# Designing a minibinder for MtbC1

The target is the methanogenic corrinoid protein MtbC1.

Target sequence: MTKEKMLKEIAENLVEMEPENVVKLCNEALNLGILPEEIIDNGLIAGMDEVGKLYEEEEYFVPEVLICADALYAGLDVVKPHITTEDATKPIKVVIGVVQGDTHDIGKIL

Starting minibinder sequence: SISEYYELVLRVDITLVDDKGLRIDVRARAYRSKKTGIIRGIIRLRSKKGDTMIRRLEAKSVSYIEFQVITYIMVFHKLVSN

A model of the two together, with the target as the first chain:
């Protein structure tokens, strides 16, 4: 199973309110050497992004969102112990967008 | 000027405190393109211990951007909690 397919299955099972499957797939992803950050961003958060679309479209409501959030937390419990670059003093990635031209009410986040 | 092409649609400057006293500073800005309607922005989350998470925001509506902000808060809080 490819990395992209594994991450897609994590996202889909989160959307489908299957926390036990999310845990299983997160463990499998770690065993395949997929980075914790990729599992979080491209699996778990990608799944919650789809939940947000379903909520906005009124396909999902608060009860469904809460179950998906439980699946998110269950997946994070699996992944968190494997984060080796997330200690308090080492940010993993910094991306700063700069908008050219007139800077009305645009502040840099510090 | 940038205001001719973009509209500020999200400004978040808050500090959240959980039941154990953990503080999380949340700063987010997002702008809607007047040409495409697509909203793009940046969120920064920071704990008092110095943990930092910065991520891009992208969505077609403000309510969806707000959902993304809440998701990042939940993720960051979980990751920095003991």
């Amino acid at each position: 199973m490819t990395k992209e397919k594994m991450l897609k299955e994590i996202a889909e099972n989160l959307v489908e309110m299957e926390p036990e499957n999310v845990v299983k797939l997160c463990n499998e992803a770690l065993n395949l050497g997929i980075l914790p950050e990729e599992i979080i961003d491209n699996g778990l958060i990608a799944g919650m992004d789809e939940v947000g679309k379903l909520y906005e479209e009124e396909e999902y409501f608060v009860p469904e969102v809460l179950i998906c959030a439980d699946a998110l937390y269950a997946g994070l419990d699996v992944v968190k112990p494997h984060i080796t670059t997330e200690d308090a003093t080492k940010p993993i990635k910094v991306v700063i967008g700069v908008v050219q031209g007139d800077t009305h009410d645009i502040g840099k986040i510090l | 000027s940038i205001s001719e092409y973009y509209e500020l649609v999200l400004r978040v400057d808050i500090t959240l405190v959980d039941d154990k006293g953990l503080r999380i500073d949340v700063r987010a800005r997002a702008y809607r393109s007047k040409k495409t309607g697509i909203i793009r922005g940046i969120i920064r989350l920071r704990s008092k211990k110095g943990d930092t998470m910065i991520r891009r925001l992208e969505a077609k509506s403000v309510s969806y951007i707000e959902f993304q902000v809440i998701t990042y808060i939940m993720v960051f809080h979980k990751l920095v909690s003991n």

Every structure and binding outcome here comes from computation, with no experiment behind it.

## The helix and the neighboring strands

Y64, on the binder's helix, hydrogen-bonds to the side chain and backbone of target D49 and rests against D49, G52 and K53. Is predicted binding lost with Y64H?

No, there is a large gain, and this candidate replaces the starting design as the running best. Histidine keeps the hydrogen bonds and the packing on G52 and K53. The binder shifts, and its F67 reaches target Y55. The smaller ring may let the helix settle more closely while still serving D49.

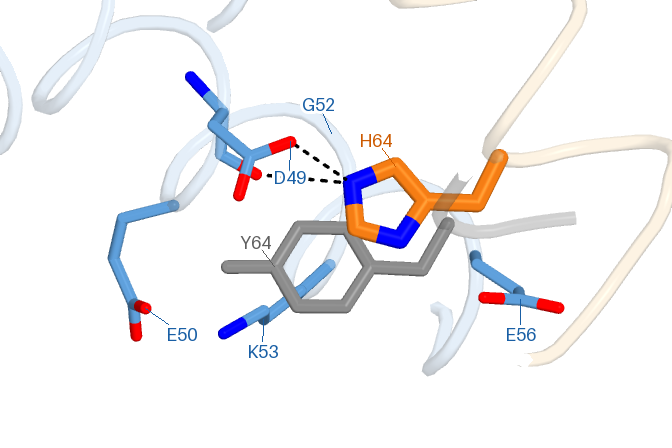
Y64H beside target D49, G52 and K53, with the old side chain in gray, the new one in orange and target residues in blue. Here and below, any dashes link polar atoms that lie close in one sampled model; the description keeps to bonds found in a majority of the models.

Binder I42, on the third strand, has no stable contact, while N82, at the tail, grazes target K80. Is modelled binding worse or better with I42N and N82V?

Neither, so the running best stays. N42 brushes target I96 and V82 still only grazes K80, probably too lightly to matter.

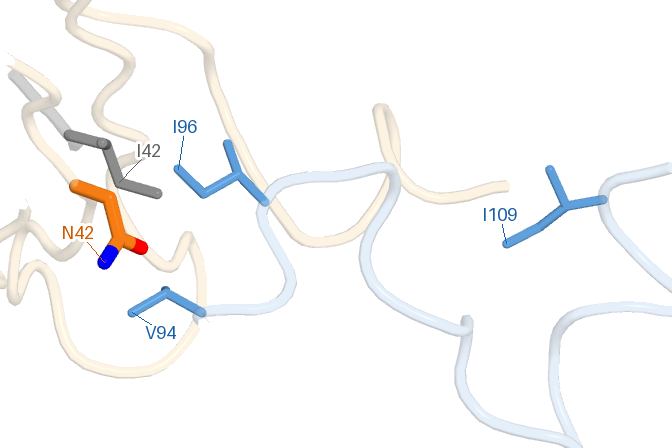
I42N near target V94, I96 and I109.

On the binder's fourth strand, I54 lightly touches target P91 and V95, and R55 forms a salt bridge with D41. Could I54V and R55E give a tighter predicted hold?

No, a much looser one, and both are dropped. V54 packs against target K93, which E55 merely brushes, and the salt bridge is gone. Reversing the charge opposite an aspartate is the likely cause, though the two substitutions are not separated.

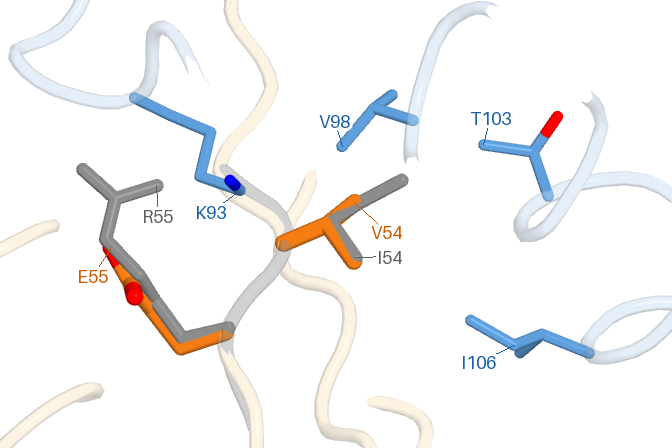
I54V and R55E near target K93, V98, T103 and I106, with the old binder overlaid on the new pose.

Near the end of the binder's helix, K78 lies against target Y73 and L76, makes a salt bridge with D77 and has a backbone hydrogen bond to K80. Is predicted binding lost with K78H?

No, it is preserved, and the running best is unchanged. Histidine retains the packing and backbone bond and hydrogen-bonds to D77, while binder I42 picks up target V94. The salt bridge appears replaceable.

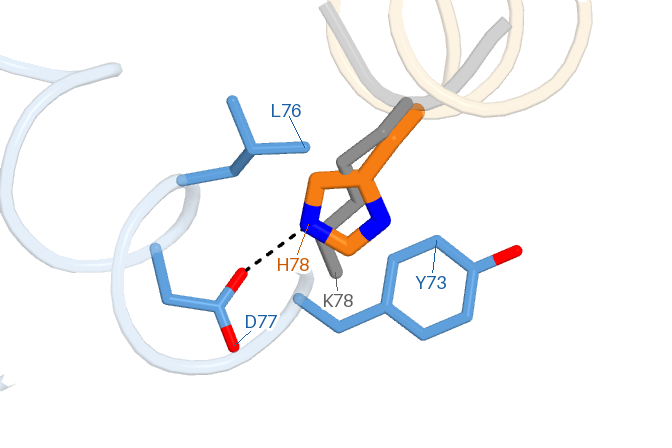
K78H beside target Y73, L76 and D77.

Binder Y6 and I42, both in strands, have no lasting contacts. R56, on the fourth strand, touches target V98, and helix residue T71 rests on I45 and M48. Is computed binding worse or better with Y6R, I42T, R56A and T71I?

Neither, and none is kept. R6, T42 and A56 make no stable contact, binder I71 packs only on M48, and binder F67 leaves target Y55. These contacts may be individually dispensable, or their loss may be offset within the group.

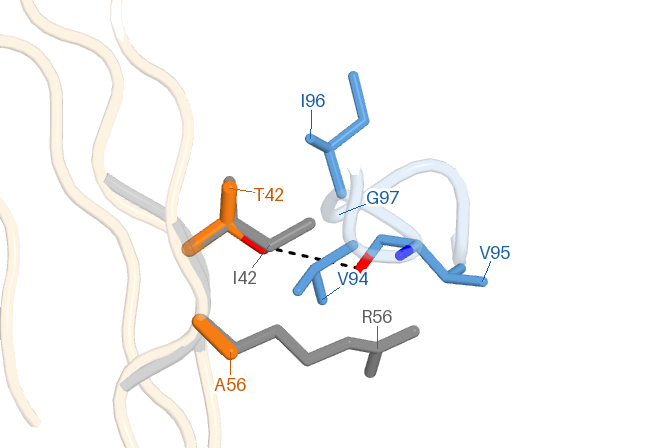
I42T and R56A near target V94, V95, I96 and G97, with the old binder overlaid on the new pose.

## The helix ends and the periphery

At the start of the binder's helix, loop residue S61 and helix residue S63 hydrogen-bond to target E56. K78 meets Y73, L76, D77 and K80 at the other end, and S3, in the N-terminal loop, has no stable partner. Could S3K, S61T, S63K and K78F tighten the predicted hold?

Yes, and all four enter the running best. T61 keeps the hydrogen bond and adds packing on E56. K63 trades its hydrogen bond for packing on target Y55 and E56. F78 gives up the salt bridge but lies across Y73, L76, D77 and K80, keeping the backbone bond, while K3 stays free. More buried surface at both helix ends is a plausible explanation, but no single substitution can take the credit.

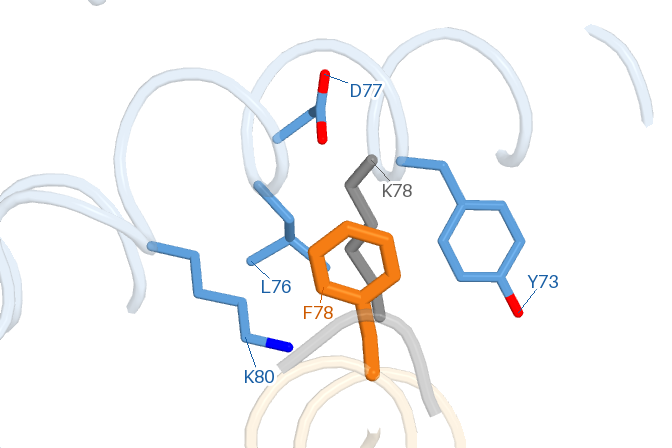
K78F beside target Y73, L76, D77 and K80.

Binder I2, in the N-terminal loop, has no settled contact, and T52, on the fourth strand, grazes target A88. Is modelled binding lost with I2L and T52V?

No, it is gained, and this candidate becomes the running best. The pose shifts, but neither new residue holds on to the target, so the contacts do not explain the gain. Valine suits strands and might steady the binder's fold.

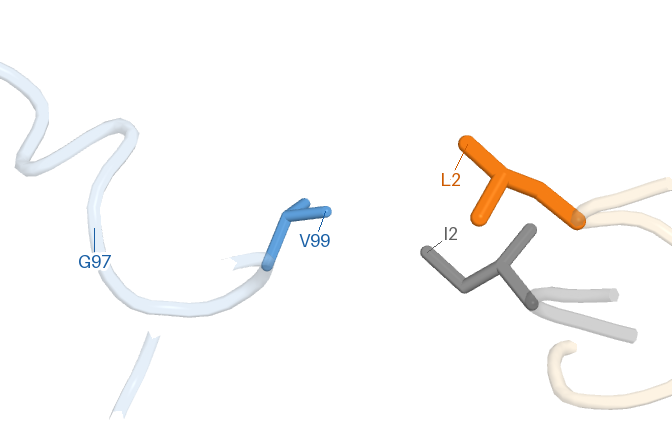
I2L near target G97 and V99.

I39, on the binder's third strand, makes no consistent target contact. Is predicted binding worse or better with I39V?

Neither, and the running best keeps isoleucine. V39 is also out of contact, which probably makes the trimming harmless. Binder K63 loses its packing on target E56 without evident cost.

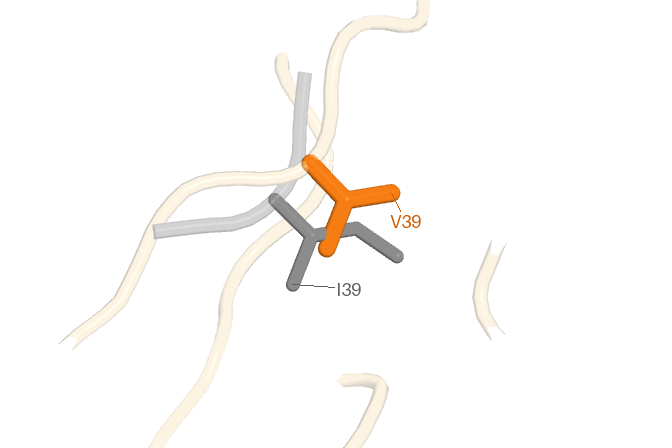
I39V, with no target residue close enough to draw.

## The middle of the helix and the surrounding scaffold

In the binder's helix, F67 sits among target M48, V51, G52, Y55 and V65, and V75 packs against I45, L72 and L76. Strand residues V52 and R56 now have no stable contacts. Could V52A, R56L, F67W and V75A give a tighter computed hold?

No, a far looser one, and the candidate is discarded. It has no reliable docked structure from which to read contacts. Tryptophan may crowd one hydrophobic site while alanine underfills the other, and the strand substitutions could also contribute.

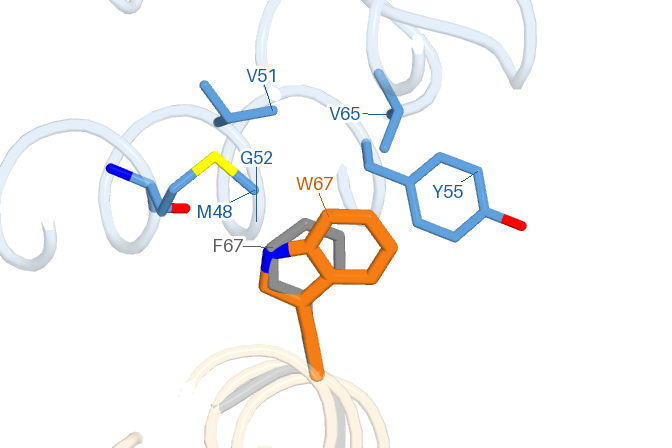
F67W among target M48, V51, G52, Y55 and V65, with the variant overlaid on the earlier pose.

Binder H64 hydrogen-bonds to target D49 and packs on G52 and K53, while M74, farther along the helix, touches Y73. Is predicted binding lost with H64Y and M74W?

Yes, it declines sharply, and neither is kept. Y64 makes its original contacts, and W74 spreads over target M48, A69, L72 and Y73, so touching more residues is no guarantee of improvement. Undoing the favorable Y64H substitution may account for the decline, leaving tryptophan's own effect unknown.

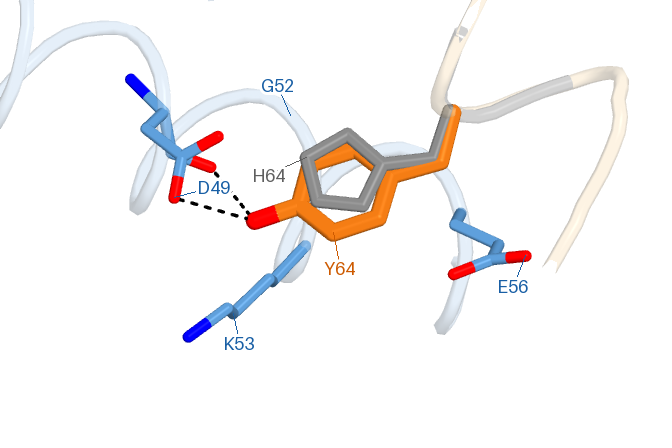
H64Y beside target D49, G52, K53 and E56, with the old binder overlaid on the new pose.

Along the binder's helix, K63 meets target Y55 and E56, H64 bonds to D49, F67 fills the site around M48 and V65, and V75 rests on I45, L72 and L76. Is modelled binding worse or better with K63R, H64E, F67I and V75I?

Much worse, with no dependable pose, so the running best stands. Glutamate could repel D49, and isoleucine at 67 lacks the ring's broad surface. With four simultaneous substitutions, these remain suspicions.

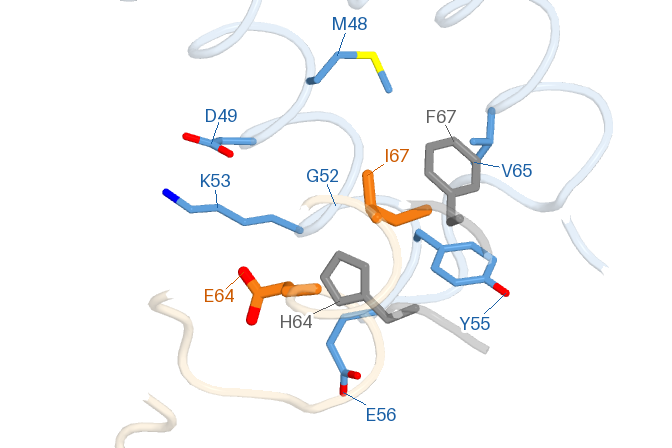
F67I and H64E near target M48, D49, G52, K53, Y55 and V65.

E4, in the binder's N-terminal loop, has no stable partner on the target. Could E4K tighten the predicted hold?

No, the hold stays similar, and E4 remains. Lysine finds no partner either, suggesting that charge matters little here.

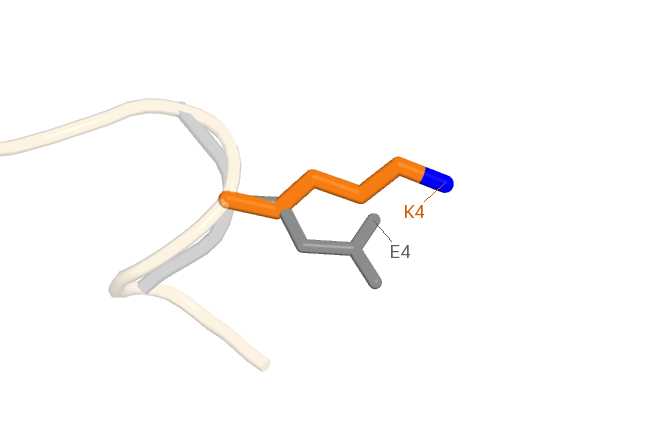
E4K, with the old binder overlaid on the new pose and no target residue close enough to draw.

Binder helix residues F67 and V75 occupy their hydrophobic sites, Q68 hydrogen-bonds to target D49, and strand residue I54 currently has no lasting contact. Is computed binding lost with I54L, F67E, Q68R and V75T?

Yes, it declines steeply, and the candidate is set aside without a trustworthy pose. Arginine could in principle pair with D49, but placing a charge at 67 and a hydroxyl at 75 against nonpolar surfaces probably outweighs any benefit.

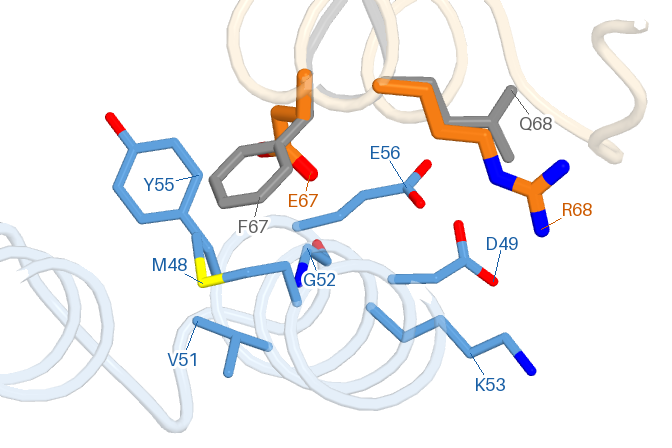
F67E and Q68R near target M48, D49, V51, G52 and Y55, with the variant overlaid on the earlier pose.

## The strands and their helix neighbors

R56, on the binder's fourth strand, has no stable target contact in the running best. Is predicted binding worse or better with R56L alone?

Worse, so arginine stays. L56 makes no lasting contact either, but the pose shifts and binder R55 loses a salt bridge to target E37. Since alanine was tolerated here in an earlier combination, arginine itself may not be essential. Leucine may act indirectly, though the cause is uncertain.

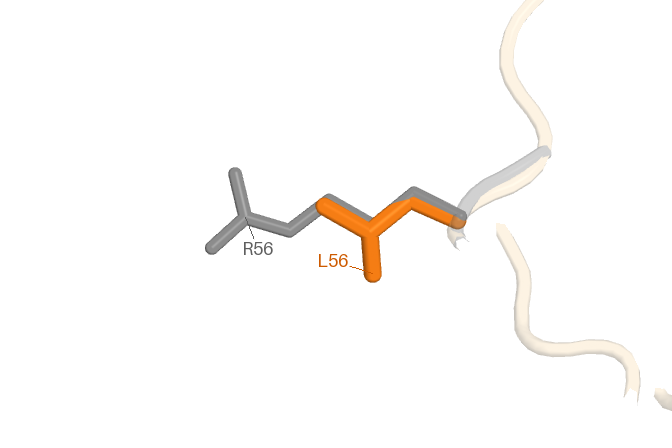
R56L, with the old binder overlaid on the new pose and no target residue close enough to draw.

Binder R55 forms salt bridges with target E37 and D41, while I42 on the third strand lacks a stable contact. Could I42V and R55K give a tighter modelled hold?

No, it stays similar, and neither is adopted. V42 remains free, and K55 pairs with D41 but not E37. A positive charge facing D41 seems sufficient, which also makes the lost E37 bridge a doubtful explanation for the R56L result.

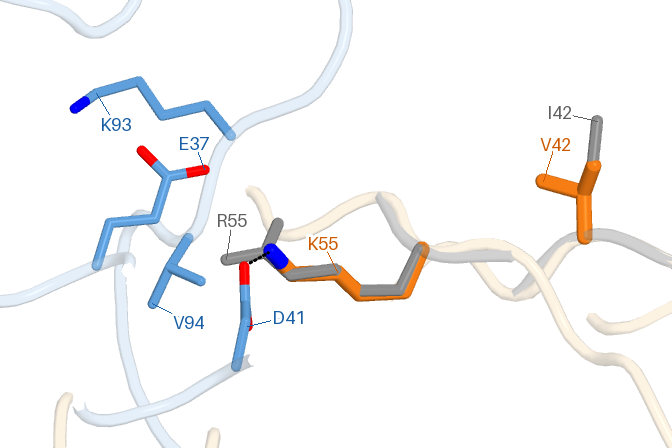
R55K and I42V near target E37, D41, K93 and V94, with the old binder overlaid on the new pose.

Binder helix residue F67 contacts target M48, V51, G52, Y55 and V65, whereas strand residue I54 has no settled contact. Is predicted binding lost with I54V and F67L?

Yes, by a wide margin, and both are dropped. V54 stays out of contact, and L67 reaches only G52. Leucine apparently cannot fill the space the ring occupies. That is the likelier cause, although I54V is never tested alone.

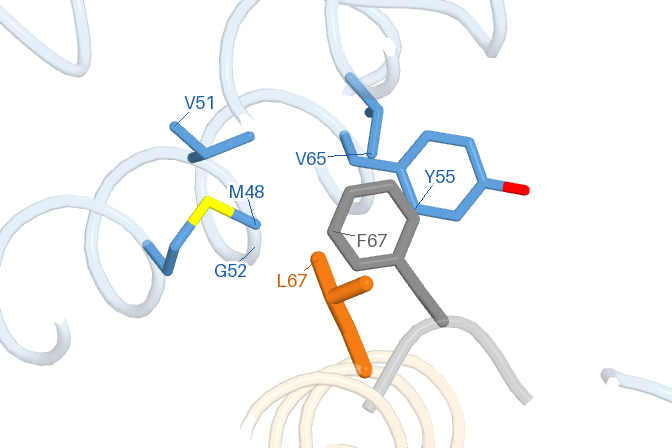
F67L among target M48, V51, G52, Y55 and V65.

Binder L2 and K3 in the N-terminal loop, V17 on the first strand and R46 on the third all lack stable contacts. Is computed binding worse or better with L2E, K3S, V17T and R46L?

Better, and all four join the running best. The pose shifts and the restored S3 brushes target V99 and Q100, while the other three remain out of contact. So light a touch does little to explain the gain.

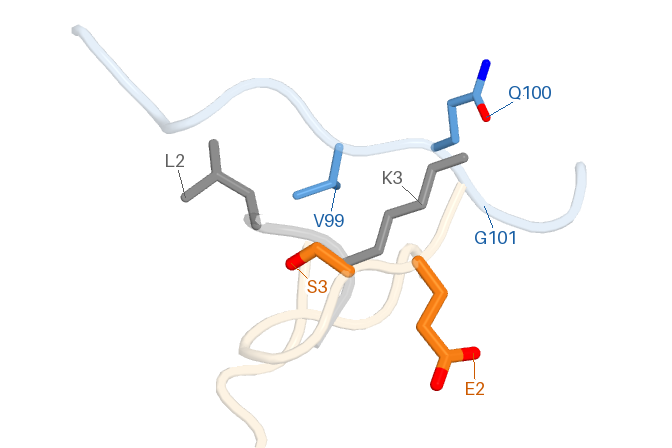
K3S and L2E near target V99, Q100 and G101, with the old binder overlaid on the new pose.

## What the target favors

This last candidate is the overall best, with a confidently modelled interface and predicted binding far better than at the start. Its net substitutions are I2E, V17T, R46L, T52V, S61T, S63K, Y64H and K78F.

Final sequence: SESEYYELVLRVDITLTDDKGLRIDVRARAYRSKKTGIIRGIIRLLSKKGDVMIRRLEAKTVKHIEFQVITYIMVFHFLVSN

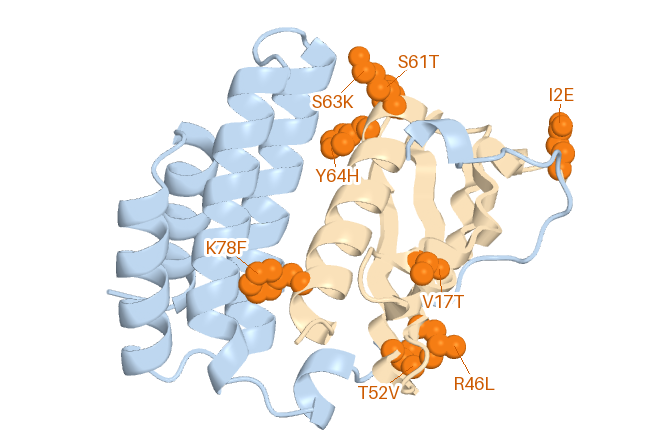
The final complex, with the target in pale blue, the binder in pale orange and side chains that differ from the start as orange spheres.

The predictions favor a binder helix laid against the target's helices. Position 64 prefers histidine to tyrosine, hydrogen-bonding to target D49 alongside binder Q68. Position 67 favors phenylalanine in the site formed by target M48, V51, G52, Y55 and V65. Binder V75 supplies a compact hydrophobic side chain for target I45, L72 and L76. Every candidate altering 67 or 75 fares far worse, though always with other substitutions present.

At the helix ends, the favored combination has binder T61 and K63 by target E56, and F78 across target Y73, L76, D77 and K80. Position 55 favors arginine or lysine facing target D41. The binder's strands also meet target loops in the final model, including Y6 and Y31 on target V99 and I42 on V94, but the value of those contacts is not established.

The predictions argue against leucine at 56 and, less directly, against acidic residues at 55 or 64, replacing the ring at 67, or making 75 smaller or polar. Peripheral substitutions can improve the predictions too, even where no direct contact accounts for it.